User: A histidine sits among largely hydrophobic loops at this site on a bacterial blue (type 1) copper domain-containing protein. I have a minibinder to start from.

Target: MLNVWVWGLFLPLIFRGYNPGTESKAPKIYTVEIREMKFVPAEIRVNKGDTIVWVNRDMVAHNVTEEKSKAWASPLLPVGKSWKMVASKNSAYFCSLHPVMKGRIAVQ

Starting binder: ELKGQKFKYENKDFTIEMNADATEKKSDDGSTYLLEYTLHDKNKDKEEKGKIIVPAGFTYDDGKRLMKNIVKAYQ

Predicted complex (target, then binder):
């Protein structure tokens, strides 16, 4: 008892039905630590639609603020708190409480 | 309590001072302290200021470590 029908139909349909369209990658989650007055890593490379989570592991409160236009900002993040955002475009950011603390999102 | 405490650190290139005019801030989870620092870049004769919000239990030794971390961030 041979299943020839399934074999034959499968091969022609694959070749005729193949149409390479744009396909969204499954979103990934990346973590940036805030510690020792730094964002770690200072630069993160992600795809559009990925989630970035900032975790405050420092001894003081911080925030994450988009630098150029202040287009987005986290609330104040007390010690041990976290905040997340979906990446959409290249962004430079900083802590508005401590402007020396800078980070960057590179969207691929 | 950190009220009235003054933290100071200096190396070759920087001086930083942190005056603990601590203001206890009520939050849903407890008290916090507000500290302010002034960092002086001795080579550029330039000052930077910042605010520090810390939980209750923040110690004088924590303050000394924090000042070194701030200076390191400017290097």

How do they meet?

Advisor: The binder's fourth strand runs along target His98, Val60 and Ala61, while its helix covers target Met37, Met59 and Val100. Every structure and outcome here is computed, with nothing measured in a lab.

User: What does p.Lys51Arg + p.Phe58Trp + p.Arg65Lys + p.Asn69His do to the binder?

Advisor: Predicted affinity is much lower, and no reliable complex emerges. Originally, loop residue Phe58 and helix residue Arg65 rest against target Met59, and Asn69 against target Glu36 and Met37. No single substitution can be blamed.

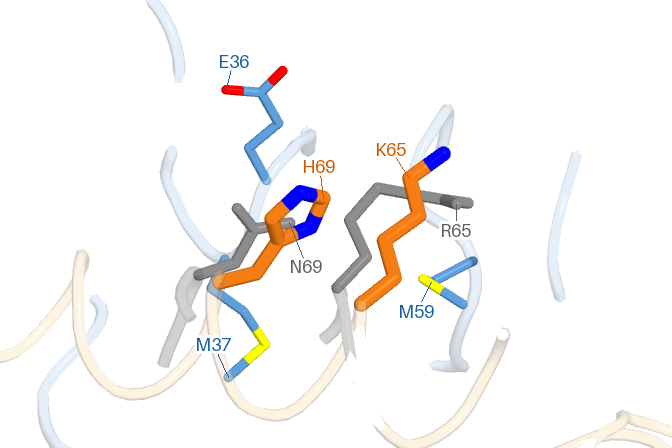
Binder p.Asn69His and p.Arg65Lys near target Glu36, Met37 and Met59, with old side chains gray, new ones orange and target residues blue. In every panel, a dashed line is a polar contact in that particular model; the text goes by what most predictions agree on, which may be fewer bonds.

User: And p.Ile52Leu + p.Asp62Trp + p.Ile70Val + p.Ala73Val?

Advisor: Predicted binding is reduced, with the placement uncertain. Strand residue Ile52 lies against target Val60 and His98, and helix residues Ile70 and Ala73 against target Met37 and Val100, respectively. Even similar hydrophobic shapes may fit differently.

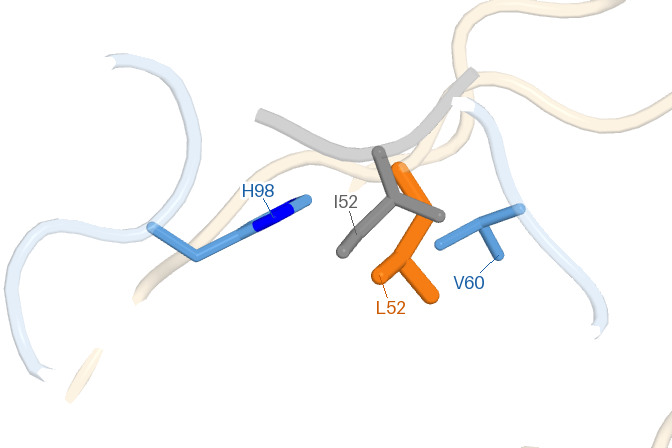
Binder p.Ile52Leu beside target Val60 and His98.

User: What about p.Arg65Tyr + p.Tyr74Leu?

Advisor: This variant is predicted to bind far more weakly, without a dependable pose. Both substitutions may disturb the helix's packing, Arg65 on target Met59 and Tyr74 on target Val100.

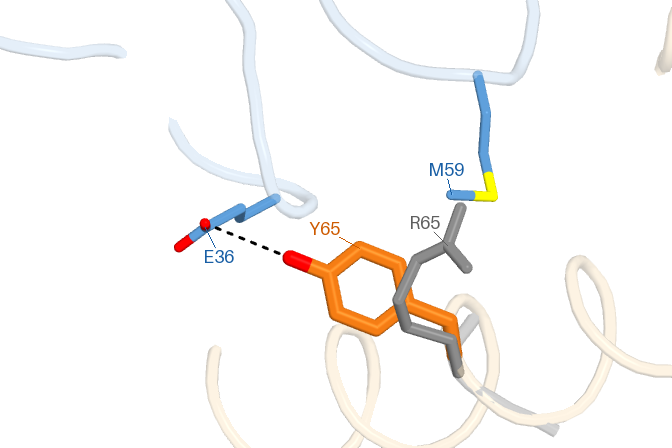
Binder p.Arg65Tyr near target Glu36 and Met59.

User: Suppose we take p.Lys51Trp + p.Arg65Ser.

Advisor: That is expected to hurt badly, and leaves the pose unresolved. Strand residue Lys51 has a backbone hydrogen bond to target His98. Serine may be too short to cover target Met59 as Arg65 does, though tryptophan could also be responsible.

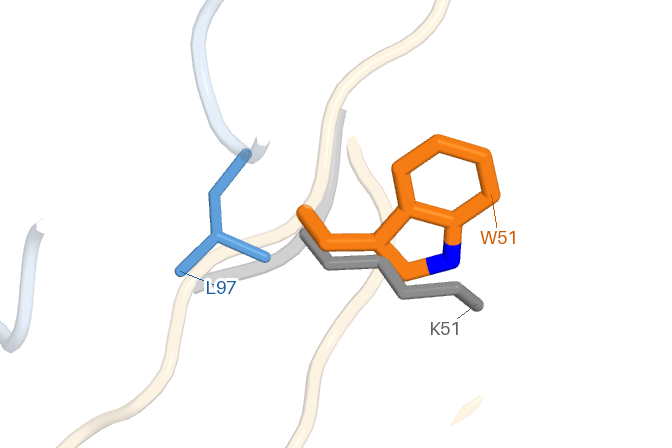
Binder p.Lys51Trp beside target Leu97.

User: How about p.Lys51Glu + p.Asp61Lys?

Advisor: Predicted binding is essentially unchanged, so the starting design stays. Glu51 keeps the hydrogen bond to target His98, as suits a backbone interaction. Helix position 61 makes no lasting contact either way, and Asn69 slips off target Met37.

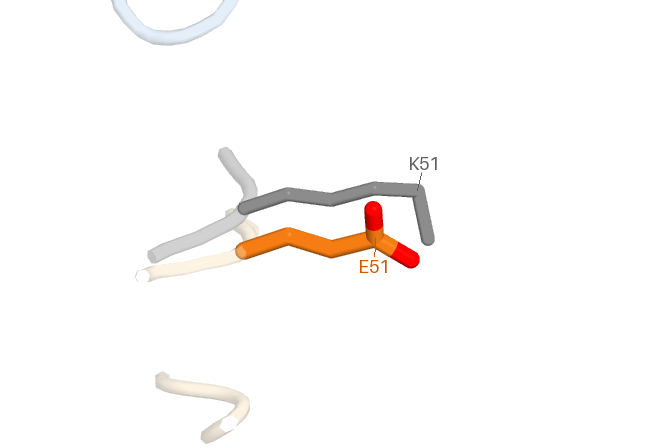
Binder p.Lys51Glu, with no target residue close enough to draw.

User: And p.Leu39Tyr + p.Lys51Glu + p.Val54Leu + p.Asn69Ile?

Advisor: Predicted affinity is higher, making this the best design so far. Glu51 adds backbone pairing with target Leu97, and binder Glu48 reaches target Pro99. Ile69 meets target Glu36 and Met37 as asparagine did, but plausibly suits the nonpolar methionine better. Strand residues Tyr39 and Leu54 touch little or nothing, and binder Leu66 leaves Met37. All four carry forward, with the credit unassigned.

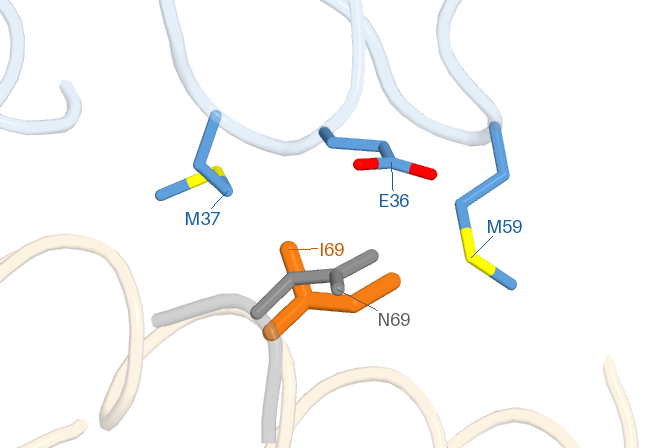
Binder p.Asn69Ile among target Glu36, Met37 and Met59.

User: On that design, what does p.Tyr37Trp + p.Tyr74Phe do?

Advisor: The pair is predicted to be very harmful, with no trustworthy pose. Tyr37, on the third strand, only grazes target Met37 and the Leu97 to Val100 loop. A larger ring might crowd it, or the hydroxyl of binder Tyr74 might matter.

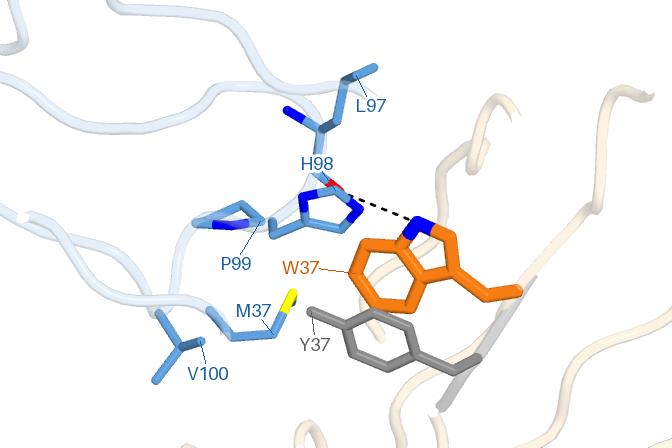
Binder p.Tyr37Trp near target Met37, His98 and Val100.

User: What of p.Leu35Val + p.Tyr37Met + p.Arg65Tyr + p.Ile69Lys?

Advisor: Predicted binding is sharply reduced, and the arrangement is uncertain. Strand residue Leu35 has no steady contact to lose. Lysine replacing Ile69 could bring a charge against target Met37, but that is only one possible cause.

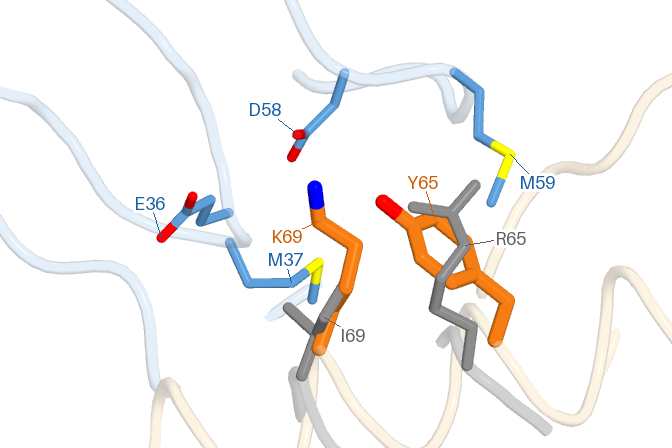
Binder p.Ile69Lys and p.Arg65Tyr near target Glu36, Met37 and Met59.

User: And p.Tyr37His + p.Glu48Arg + p.Glu51Lys + p.Arg65Ala?

Advisor: Predicted affinity is far lower, with no settled complex. Strand residue Glu48 normally touches target Pro99 and hydrogen-bonds to the backbone of target Val100, which arginine may not reproduce. Alanine also removes most of the side chain covering target Met59.

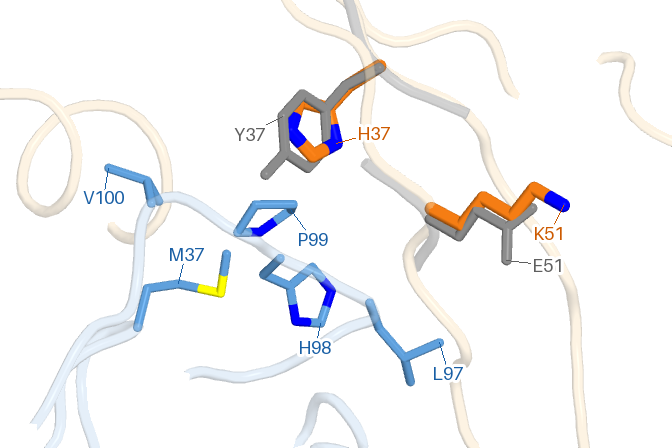
Binder p.Glu51Lys and p.Tyr37His near target Met37, Leu97 and His98.

User: How does p.Glu48Phe + p.Asp62Tyr fare?

Advisor: It is expected to hurt greatly, and yields no credible pose. Phenylalanine cannot make Glu48's side-chain hydrogen bonds, and tyrosine may be too bulky where helix residue Asp62 meets target Met59.

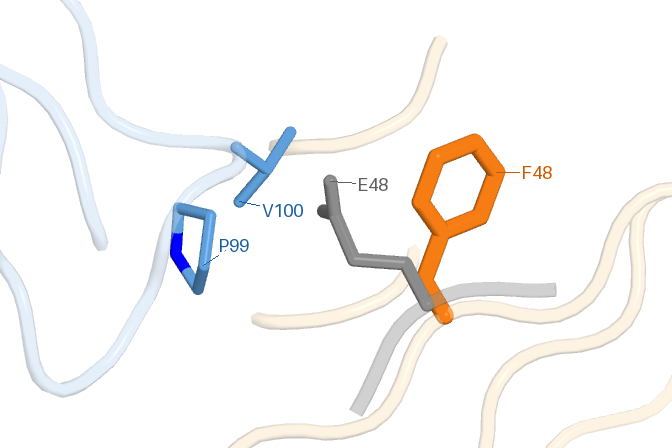
Binder p.Glu48Phe, laid onto the earlier design's pose, near target Pro99 and Val100.

User: What about p.Gly4Asn + p.Ile52Ser?

Advisor: Predicted binding is improved, and this becomes the best design so far. Ser52 still touches target Val60 but hydrogen-bonds to target His98, where isoleucine merely packed. Binder Ala73 also gains target Met37. Loop position 4 makes no steady contact, so a polar partner for the histidine is the likelier explanation, though it is not isolated.

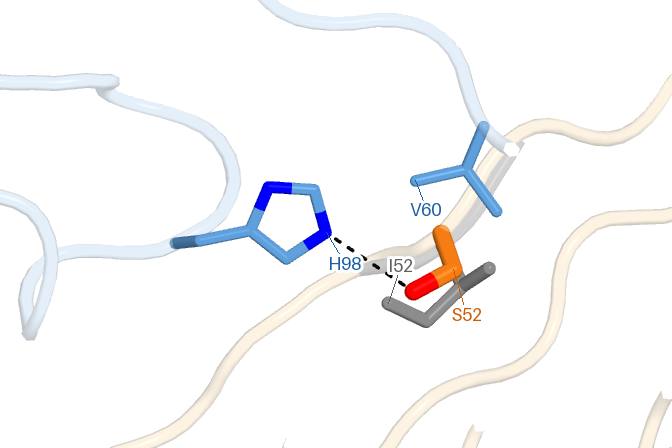
Binder p.Ile52Ser beside target Val60 and His98.

User: From there, p.Lys26Glu + p.Ser52Asn?

Advisor: This variant is predicted to bind more tightly and takes over as the best design so far. Asn52 keeps both target partners, Val60 and His98, while loop position 26 has none. Binder Ile53 gains target Leu97, although Glu48 loses its hydrogen bond to target Val100. The longer amide may let the strand sit better.

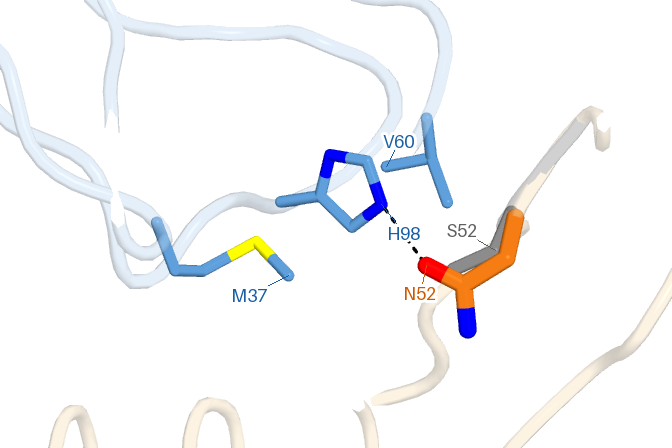
Binder p.Ser52Asn near target Met37, Val60 and His98.

User: And p.Glu51Asp + p.Ile53Arg + p.Asp62Arg + p.Tyr74His?

Advisor: Predicted affinity is much lower, with no reliable placement. Strand residue Ile53 pairs backbones with target Ala61 and nestles against target Leu76 and Leu97. Arginine seems ill suited to that hydrophobic patch, but the other substitutions may contribute.

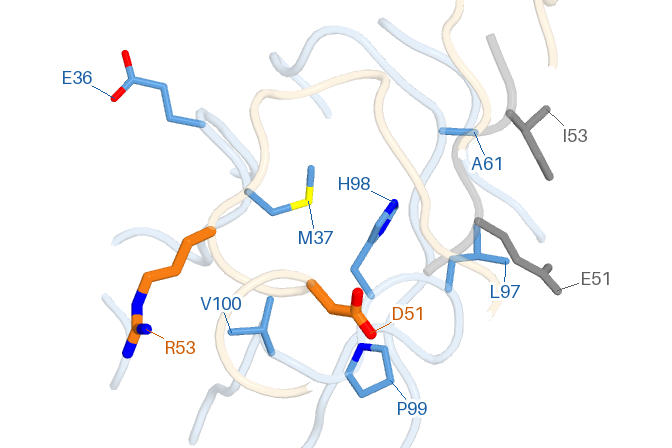
Binder p.Ile53Arg and p.Glu51Asp, laid onto the earlier design's pose, near target Ala61, Leu97 and His98.

User: What happens with p.Glu51Tyr + p.Leu66Trp + p.Ile69Arg + p.Tyr74Trp?

Advisor: Predicted binding is greatly reduced. Tyr51 keeps the backbone bonds, and on the helix Trp66 adds a hydrogen bond to target Asp58 and Trp74 one to the backbone of target Glu36. However, Arg69 and Ala73 leave target Met37, Ala73 also leaves target Val100, and Arg65 leaves target Met59. The bulky newcomers may displace the helix, so new contacts need not mean a better fit.

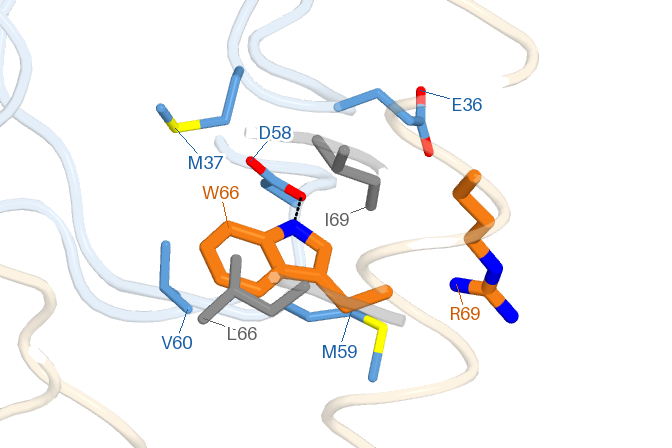
Binder p.Leu66Trp and p.Ile69Arg near target Glu36, Met37, Asp58 and Met59.

User: And p.Gln5Tyr + p.Asn52Ser?

Advisor: It is predicted to bind more weakly. Ser52 still bonds to target His98, and loop position 5 stays out of contact. Some contacts appear elsewhere, but binder Ile53 loses its packing on target Ala61 and Leu97, and Pro55 leaves target Val79. This again suggests asparagine seats the strand better than serine.

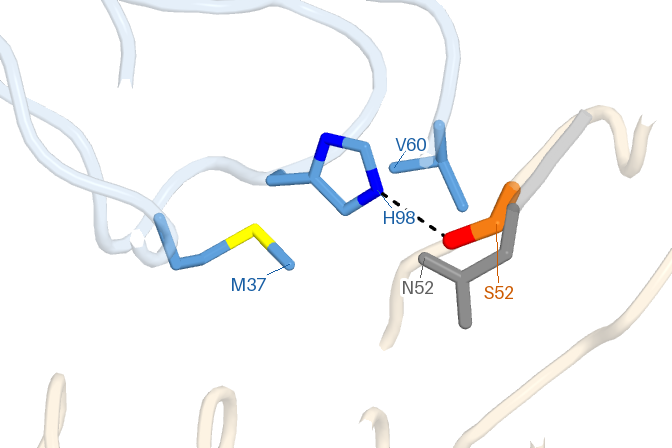
Binder p.Asn52Ser near target Met37, Val60 and His98.

User: How about p.Tyr37His + p.Phe58Arg + p.Leu66Met + p.Tyr74Arg?

Advisor: These are predicted to be very harmful together, leaving no dependable pose. Arginines replace the rings covering target Met59 and Val100, plausibly a poor match for such nonpolar surfaces.

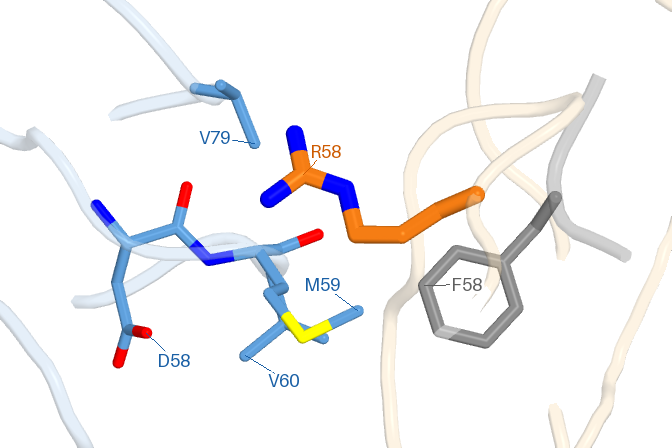
Binder p.Phe58Arg, laid onto the earlier design's pose, near target Met59, Val60 and Val79.

User: What does p.Glu51Lys + p.Asn52Ile do?

Advisor: Predicted affinity is far lower. Lys51 retains the backbone bonds, but Ile52 only packs on target Val60 and His98, losing asparagine's hydrogen bond. Binder Asp62 and Ala73 also leave target Met59 and Met37, respectively. This fits a polar preference at 52, although lysine may share the blame.

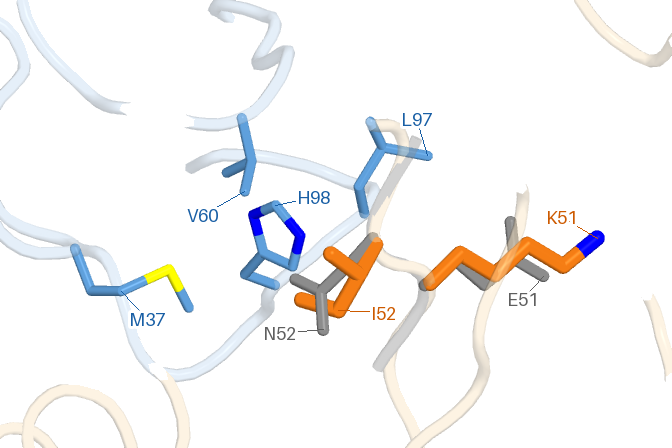
Binder p.Glu51Lys and p.Asn52Ile near target Val60, Leu97 and His98.

User: And p.Pro55His + p.Asp62Glu + p.Ile69Ser + p.Ala73Asn?

Advisor: That is expected to hurt considerably. Asn73 gains a hydrogen bond to the backbone of target Met37, but loop residue His55 only brushes target Val79, Glu62 target Met59, and Ser69 target Glu36 and Met37. The looser packing probably outweighs the bond.

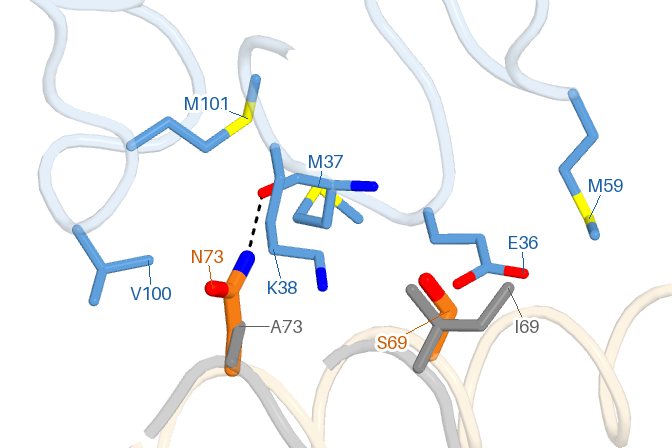
Binder p.Ala73Asn and p.Ile69Ser near target Glu36, Met37 and Val100.

User: Which design is best overall?

Advisor: The one carrying p.Gly4Asn + p.Lys26Glu + p.Leu39Tyr + p.Lys51Glu + p.Ile52Asn + p.Val54Leu + p.Asn69Ile. Its interface is confidently modelled, and its predicted affinity is much higher than the start's.

Final binder: ELKNQKFKYENKDFTIEMNADATEKESDDGSTYLLEYTYHDKNKDKEEKGENILPAGFTYDDGKRLMKIIVKAYQ

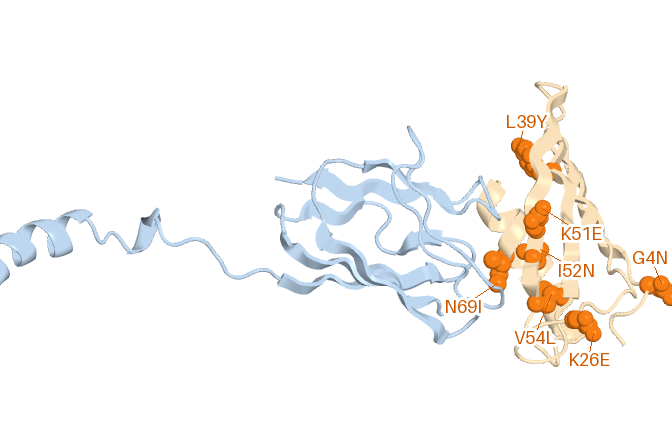
The whole final complex, target pale blue and binder pale orange, with side chains that differ from the start as orange spheres.

User: What does this target want from a binder?

Advisor: The predictions favor a strand that pairs backbones with target Leu97 and Ala61 through binder positions 51 and 53. Between them, position 52 does best with a small polar side chain, preferably asparagine, bonding to target His98. Ile53 supplies hydrophobic packing on target Leu76 and Leu97, and Glu48 rests on target Pro99.

They also favor close, largely nonpolar cover: binder Phe58, Arg65 and Leu66 over target Met59, Ile69 and Ile70 over target Met37, Ala73 and Tyr74 over target Val100, and Pro55 on target Val79.

Avoid crowding the helix with bulky rings or putting new charged or polar groups on its hydrophobic contacts. Every variant replacing binder Tyr37, Arg65 or Tyr74 has far lower predicted affinity, so keep them, remembering that none was changed alone.